Scientist: The surface this nanobody covers is a patch of helices, strands and loops on a GCN5-related N-acetyltransferase from Chthoniobacter.

The target sequence is: MPSLARPVASLAIRSASEAEIPALRALAEKIWRESYVELLTPGQIDYMLAWMYAPETIARELREGVIWEIAWLDSEMIGFHSCTFEPEPRRLKLNKLYLLPEQQGLGFGQQLLERVHALAAERGAGAVWLQVNKQNARALRAYERAGYAVERSTVFDIGGGYVMDDFILTRAISLP

The starting nanobody is: EVQLVESGGGLVQAGGSLRLSCVASGISLSFSPLAWYRQPPGNERDWVATIIGDSTNYADSVKGRFTVSRDNAKNTLYLQMNSLEPEDTATYYCWDYDRSIWGQGTLVTVSS

Computed backbone of the complex, before any changes:
């Protein structure tokens, strides 16, 4: 059963520019409202989008060296990721990884993760780690298949009556 | 190196005030979701207050008495605690959601 689920198309995955921030924010909103409709209330989605994807926050992160890359299929933005390099210990935090729902299940998520792992290796990071909602079964299965394991659990009150109830997942990165 | 360091704890009489500070190094606190938690002696860590951008939220037990704020120029999170009660006795921790890290804590003791 090898390769039946893999797409023939390859993504172009490249750095976001400040000029692209409005389109990236709009993409994030579309993905969130379609993907989280059964997990989060509309009010919670609004609350989290406001602090996670504020355009001025993204712009500052780009200037401070946070990695933001957009996944392109031809001329269409279909997803993105954001990573932060940590120097001590040397690790890469995967902050965000998202695809349009209609582009999921086609191998594109794997291509984004492979890009993230390549960035980690390029920077000499021995591991990639991330936070994922415990109830996000689809994401958890995808990360497990990609070699991530649960390191620990965490709960963070974000106000407004909402919490982030996450697993912390970690994957070792082989360095050349 | 990424660190959060709390300070400003101490012994205070009921009805008094303290201001706690949490200084970050190796990260910017701007727009990061930040929170104060506290751990009373022999108990679990309880949420106190959260600040995200300009929005603040508080546990019911501290509303009207505690104020969370941040000073981006000093890369510092503050907790102003007024009208302190013996029930506020705890080790106070700051938490940075984006980095998933705690500070080391600062002890507040409120005597009657």
């Amino acid at each position: 059963m090898p390769s039946l689920a893999r797409p023939v198309a390859s993504l172009a995955i490249r750095s976001a520019s400040e000029a692209e921030i409005p389109a990236l924010r709009a993409l994030a909103e579309k993905i969130w409202r379609e993907s989280y409709v059964e997990l989060l209330t509309p009010g919670q989605i609004d609350y989290m989008l406001a602090w996670m994807y504020a355009p001025e926050t993204i712009a500052r992160e780009l200037r401070e060296g946070v990695i933001w890359e957009i996944a392109w299929l031809d001329s269409e933005m279909i997803g993105f990721h954001s990573c932060t390099f940590e120097p001590e210990p040397r690790r890469l935090k995967l902050n965000k990884l998202y695809l349009l729902p209609e582009q999921q299940g086609l191998g594109f998520g794997q291509q984004l993760l492979e890009r993230v792992h390549a960035l980690a290796a390029e920077r000499g990071a021995g591991a990639v780690w991330l936070q994922v909602n415990k109830q996000n079964a689809r994401a958890l299965r995808a990360y497990e298949r990609a070699g991530y394991a649960v390191e620990r659990s965490t709960v963070f009150d974000i106000g407004g009556g909402y919490v982030m109830d996450d697993f912390i997942l970690t994957r070792a990165i082989s360095l050349p | 190196e990424v660190q959060l360091v709390e300070s400003g704890g101490g012994l205070v009489q009921a009805g008094g005030s303290l201001r706690l500070s949490c200084v970050a190094s190796g990260i910017s606190l701007s727009f990061s979701p930040l929170a104060w938690y506290r751990q009373p002696p022999g108990n679990e860590r309880d949420w106190v207050a959260t600040i995200i951008g300009d929005s603040t939220n508080y546990a019911d037990s501290v509303k009207g008495r505690f104020t969370v704020s941040r000073d981006n120029a000093k890369n510092t999170l503050y907790l102003q605690m007024n009208s302190l009660e013996p029930e506020d006795t705890a080790t106070y921790y700051c938490w940075d959601y984006d980095r998933s890290i705690w500070g080391q804590g600062t002890l507040v003791t409120v005597s009657s």

Numbering runs sequentially along each chain, without an antibody scheme. How do the two meet?

Colleague: Binder P33, A35, W95 and Y97 gather around target F156, while CDR2 lies along target D157 to G160 and CDR1 reaches target R60. All structures and binding effects here are computed estimates, untested by experiment. Each step is compared with the parent sequence, the best design up to that point.

Scientist: Are F31L, T50D and D98T together likely to strengthen binding?

Colleague: No, they probably weaken it, so the parent sequence stays. There, binder F31 rests against target E56, T57 and R60, and binder T50 hydrogen-bonds to the backbone of target D157. D98T removes a negative charge near target E61, but T50D may introduce a similar repulsion near D157. The variant has no reliable placement to check this against.

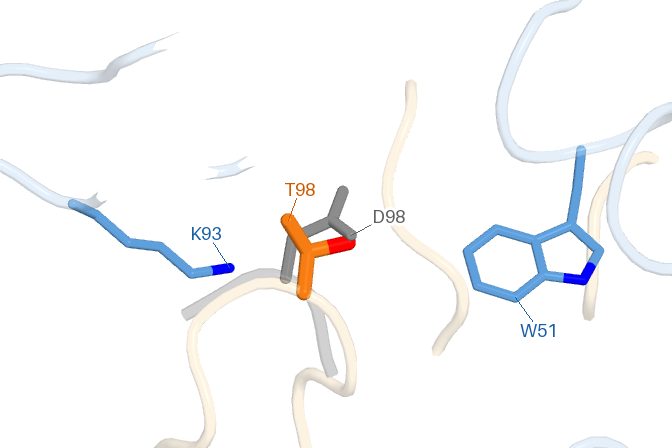
D98T is overlaid on the earlier pose near target W51 and K93, with the old side chain gray, the new one orange and target residues blue. Only one of the repeated predictions is pictured each time, with dashes for its possible hydrogen bonds; only those that persist from model to model count as bonds in the text.

Scientist: I52E, N57Y and S100N: good idea or bad idea for binding?

Colleague: Bad idea; predicted binding drops. Binder I52 sits among target Y47, W51 and I158, binder N57 hydrogen-bonds to the backbone of target G160, and binder S100 touches target W129. A charge in the greasy surroundings of position 52 could be costly, but the new contacts are uncertain.

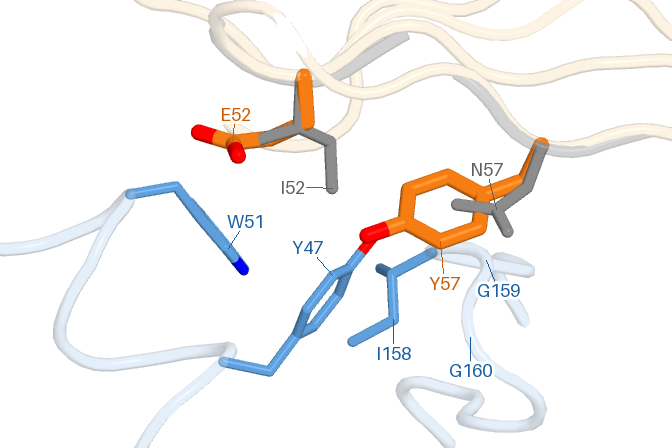
I52E and N57Y are overlaid on the earlier pose beside target Y47, W51 and I158 to G160.

Scientist: Tell me whether the variant with S30N and Y97W gains or loses affinity.

Colleague: It is predicted to lose affinity. Binder S30 touches target R60, while Y97 in CDR3 fits among target W51, Q131, F156 and M164 and hydrogen-bonds to D166. Tryptophan is bulkier and lacks the hydroxyl, so it may fit poorly, though no dependable bound structure emerges.

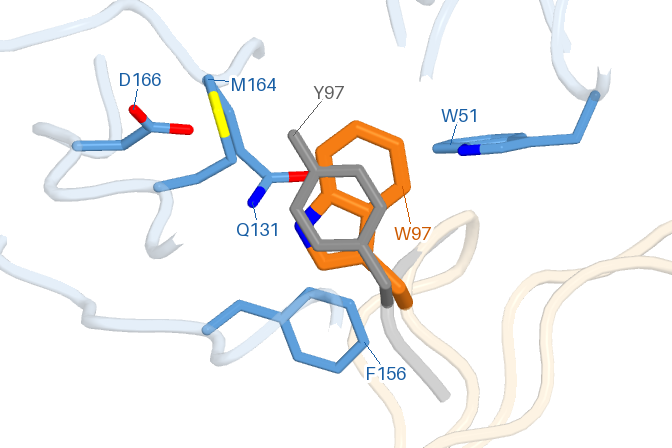
Y97W is shown with target W51, Q131, F156, M164 and D166.

Scientist: How would binding shift if the binder took on I52Q and Y97T?

Colleague: It would likely weaken. Both original side chains touch target W51, and both replacements offer less nonpolar surface. That is a plausible cost, but the variant cannot be placed with confidence, and the two effects cannot be separated.

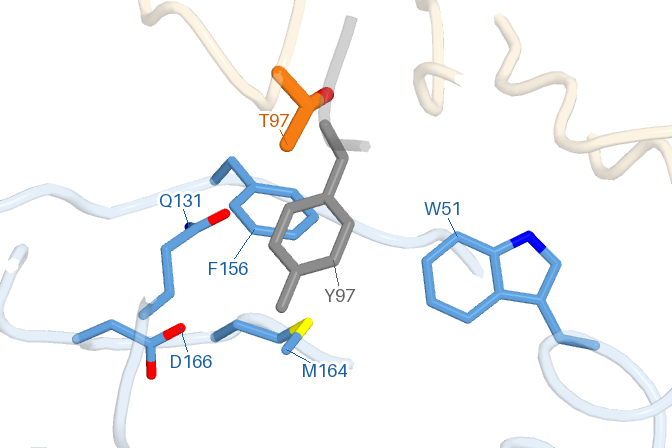
Y97T appears among target W51, Q131, F156, M164 and D166.

Scientist: What are F31Q and Y97V likely to do to binding?

Colleague: Likely diminish it. The binder gives up one ring against the helix bearing target R60 and another against target F156, and valine's side chain cannot hydrogen-bond to target D166. Where the replacements settle is unclear.

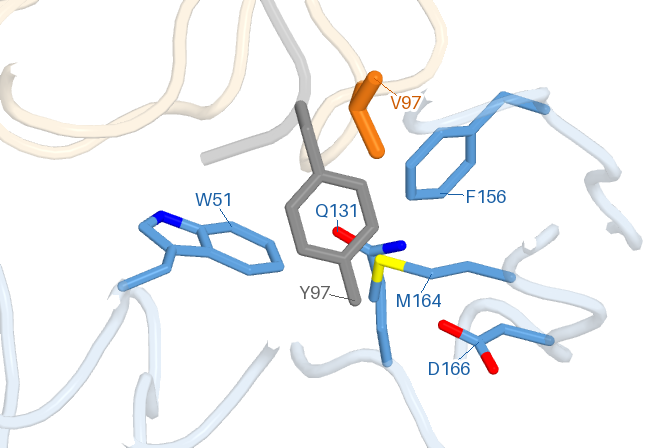
Y97V is drawn beside target W51, Q131, F156, M164 and D166.

Scientist: Are N57L, Y97M and S100M likely to strengthen binding?

Colleague: No, they probably weaken it, and the starting design remains the parent sequence. All three replacements are nonpolar, which may forfeit the hydrogen bonds from binder N57 to target G160 and from binder Y97 to target D166. The modelled arrangement is too uncertain to confirm that.

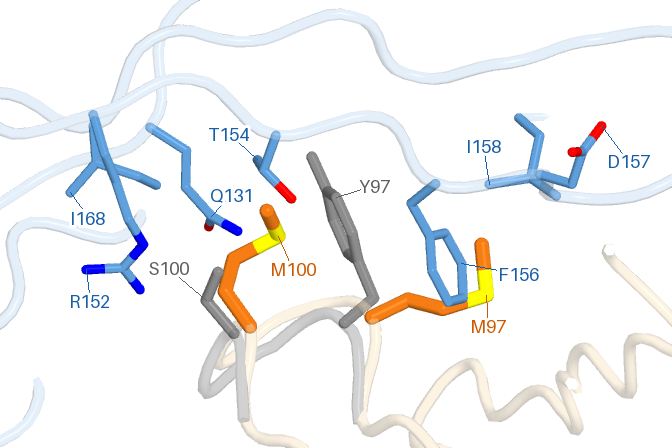
Y97M and S100M are overlaid on the earlier pose near target Q131, R152, T154 and F156.

Scientist: P33W on its own: good idea or bad idea?

Colleague: Neither, really. Predicted binding holds steady, and the substitution is not kept. This CDR1 proline touches target W51 and F156, whereas tryptophan reaches M52, F156 and M164. Binder F31 trades target T57 for V66, and binder T50 and I52 lose touch with target I158 and Y47, respectively. The gains and losses may cancel.

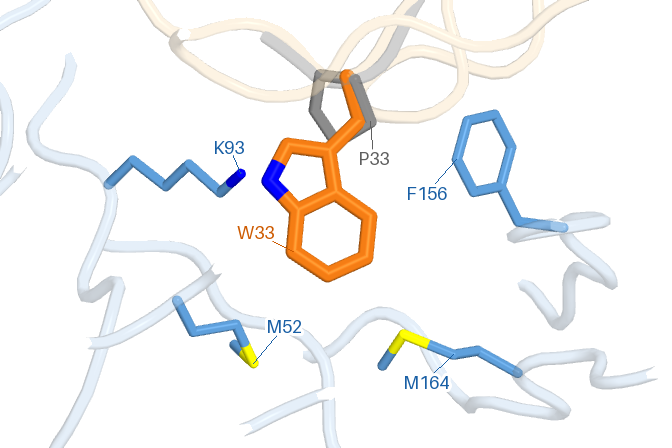
P33W is shown with target M52, K93, F156 and M164, with the old binder overlaid on the new pose.

Scientist: Does the variant with F31M and S55F gain or lose affinity?

Colleague: It gains predicted affinity and becomes the parent sequence. In CDR2, S55 only grazes target Y47, but F55 lies against both Y47 and W51, a natural setting for an aromatic ring. Binder position 31 moves to target E61 and V66, and binder D54 gains a salt bridge with target R60, although binder I52 loses target Y47 and I158. Either substitution, or both, could be responsible.

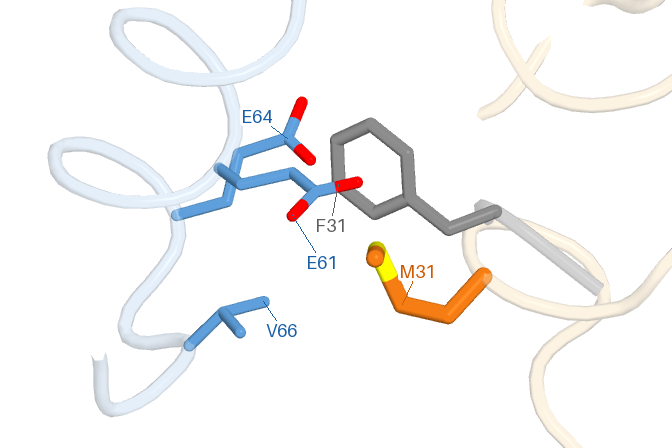
F31M is shown with target E61, E64 and V66, with the old binder overlaid on the new pose.

Scientist: How would binding shift with L34V, A35W and D54P?

Colleague: It would likely weaken greatly, so none is kept. Binder L34 only brushes target F156, but A35 sits directly against it, where tryptophan may find no room. Proline at binder position 54 removes the charge that pairs with target R60 and could distort CDR2. With no trustworthy pose, these remain inferences.

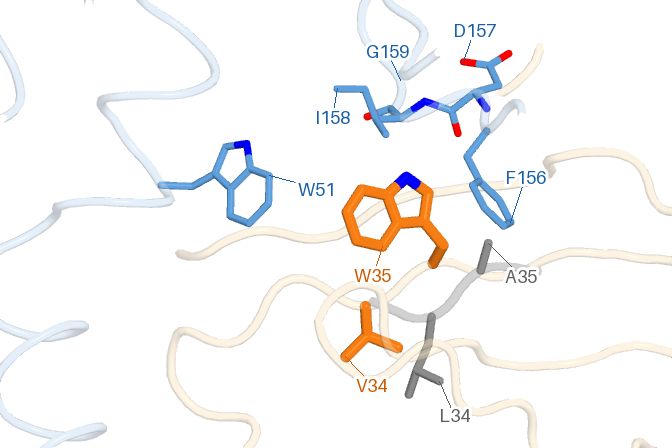
A35W and L34V appear with target W51 and F156 to G159.

Scientist: What are G53N and Y97K likely to do to binding?

Colleague: Likely diminish it. Binder G53 hardly reaches target R60, whereas N53 touches target T57 and hydrogen-bonds to E61. Binder K97 forms a salt bridge with target D166, hydrogen-bonds to Q131 and touches F156 and M164, but lacks tyrosine's contacts with T154 and V155. These contacts don't readily explain the decline; burying a charge or losing glycine's flexibility might.

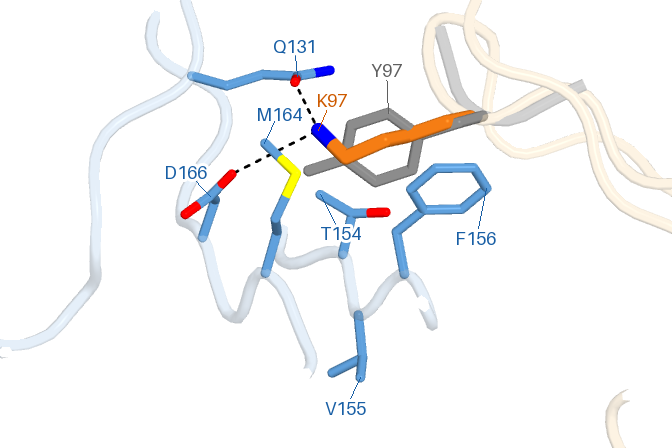
Y97K is drawn with target Q131, T154, V155, F156, M164 and D166.

Scientist: Are M31L and P33I likely to strengthen binding?

Colleague: No, they probably weaken it sharply. In the parent sequence, M31 meets target E61 and V66, and P33 meets target F156. Both replacements are also nonpolar, so the old contacts offer little explanation, and the new ones cannot be assigned reliably.

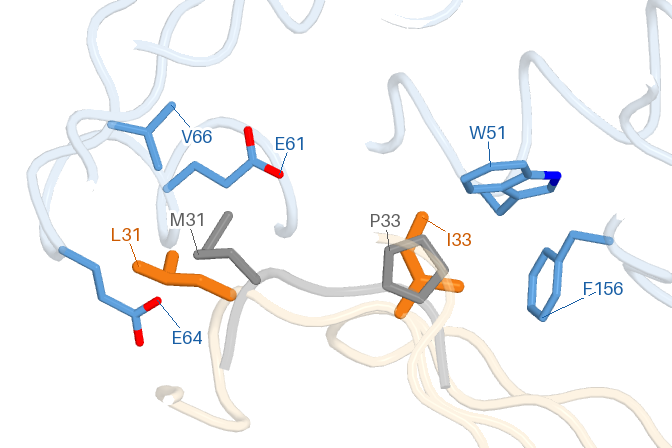
M31L and P33I are shown beside target W51, E61, E64, V66 and F156.

Scientist: I52N, D54E and F55N: good idea or bad idea?

Colleague: Bad idea; expected binding drops, and the parent sequence stands. Binder position 52 exchanges contact with target W51 and F156 for hydrogen bonds to Y47 and the I158 backbone. Binder E54 fails to keep the salt bridge to target R60, and binder N55 only skims target Y47 and G160. The nanobody also shifts, separating its M31 from target E61 and V66 and breaking the bond from its Y37 to target D157. Polar contacts seem a poor exchange for covering this aromatic patch.

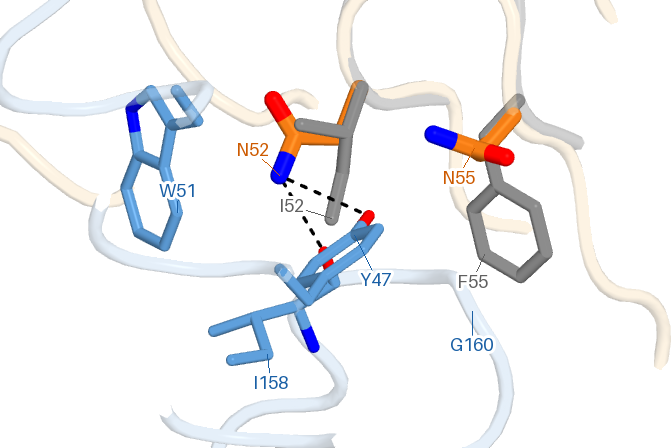
I52N and F55N appear with target Y47, W51, I158 and G160, with the old binder overlaid on the new pose.

Scientist: Tell me whether the variant with M31F, P33Y and R99H gains or loses affinity.

Colleague: It is predicted to gain, and all three enter the parent sequence. The restored binder F31 now lies against target E64, V66 and T84. Binder Y33 keeps proline's contact with target F156 and adds M164. Binder H99 gives up arginine's salt bridge to target E86 and has only glancing contact with E86 and R152. The two rings may outweigh that loss, but no substitution is isolated here.

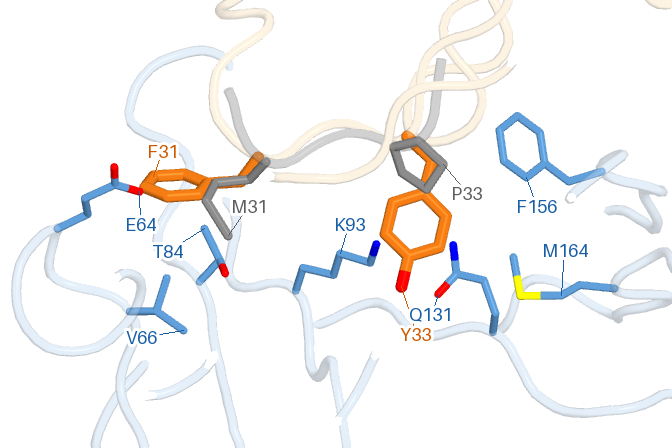
M31F and P33Y are drawn with target E64, V66, T84, F156 and M164.

Scientist: How would binding shift if the binder took on Y33A?

Colleague: It would likely weaken, so tyrosine stays. Alanine still touches target F156 but no longer reaches M164. Binder Y97 picks up a contact with that methionine, apparently without making up the difference. This single substitution suggests that the larger side chain at 33 contributes in its own right.

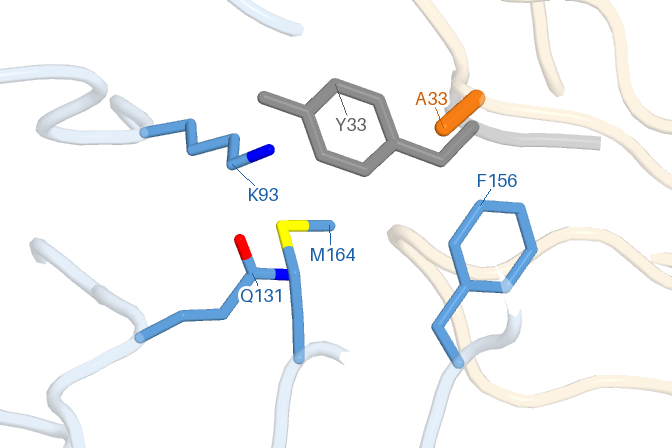
Y33A is shown with target K93, Q131, F156 and M164.

Scientist: What's Y97N likely to do to binding?

Colleague: Likely enhance it greatly, and it is carried forward. Binder Y97 touches target Q131, T154 and F156 and hydrogen-bonds to D166. Asparagine keeps the F156 contact and hydrogen-bonds to T154 instead. The contacts alone don't explain so large a gain. Perhaps a compact, neutral amide fits better now that binder Y33 also lies against target F156. The earlier replacements at 97, even the small polar threonine, come with other substitutions and with proline at 33, so they aren't direct comparisons.

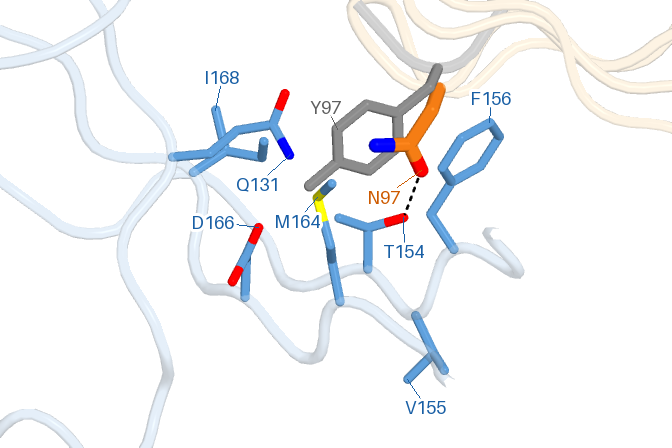
Y97N appears with target Q131, T154, F156, M164 and D166.

Scientist: Which design comes out best overall?

Colleague: That one, with predicted binding far better than at the start. It carries P33Y, S55F, Y97N and R99H, with position 31 back at phenylalanine.

Its sequence is: EVQLVESGGGLVQAGGSLRLSCVASGISLSFSYLAWYRQPPGNERDWVATIIGDFTNYADSVKGRFTVSRDNAKNTLYLQMNSLEPEDTATYYCWDNDHSIWGQGTLVTVSS

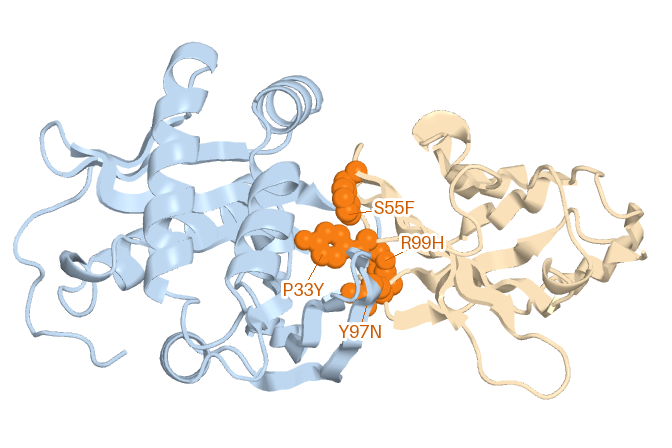
The whole final complex shows the target in pale blue and the binder in pale orange, with side chains that differ from the start as orange spheres.

Scientist: So what does this target want from a binder?

Colleague: The predictions favor surrounding target F156 with binder Y33, A35, T50, I52, W95 and N97. Tyrosine at 33 extends that cover to target M164, and alongside it, position 97 does better with a small amide bonded to target T154 than with tyrosine. They also favor binder rings at 55, against target Y47 and W51, and at 31, beside target V66. Polar contacts border this core: binder Y37 and T50 hydrogen-bond to target D157, and binder D54 and D98 pair with target R60 and K93, respectively.

The predictions disfavor trimming Y33 to alanine. They also argue against polar residues at binder 52, bulk at 35 and losing aspartate at 54, though those warnings are less certain because they rest on combined substitutions.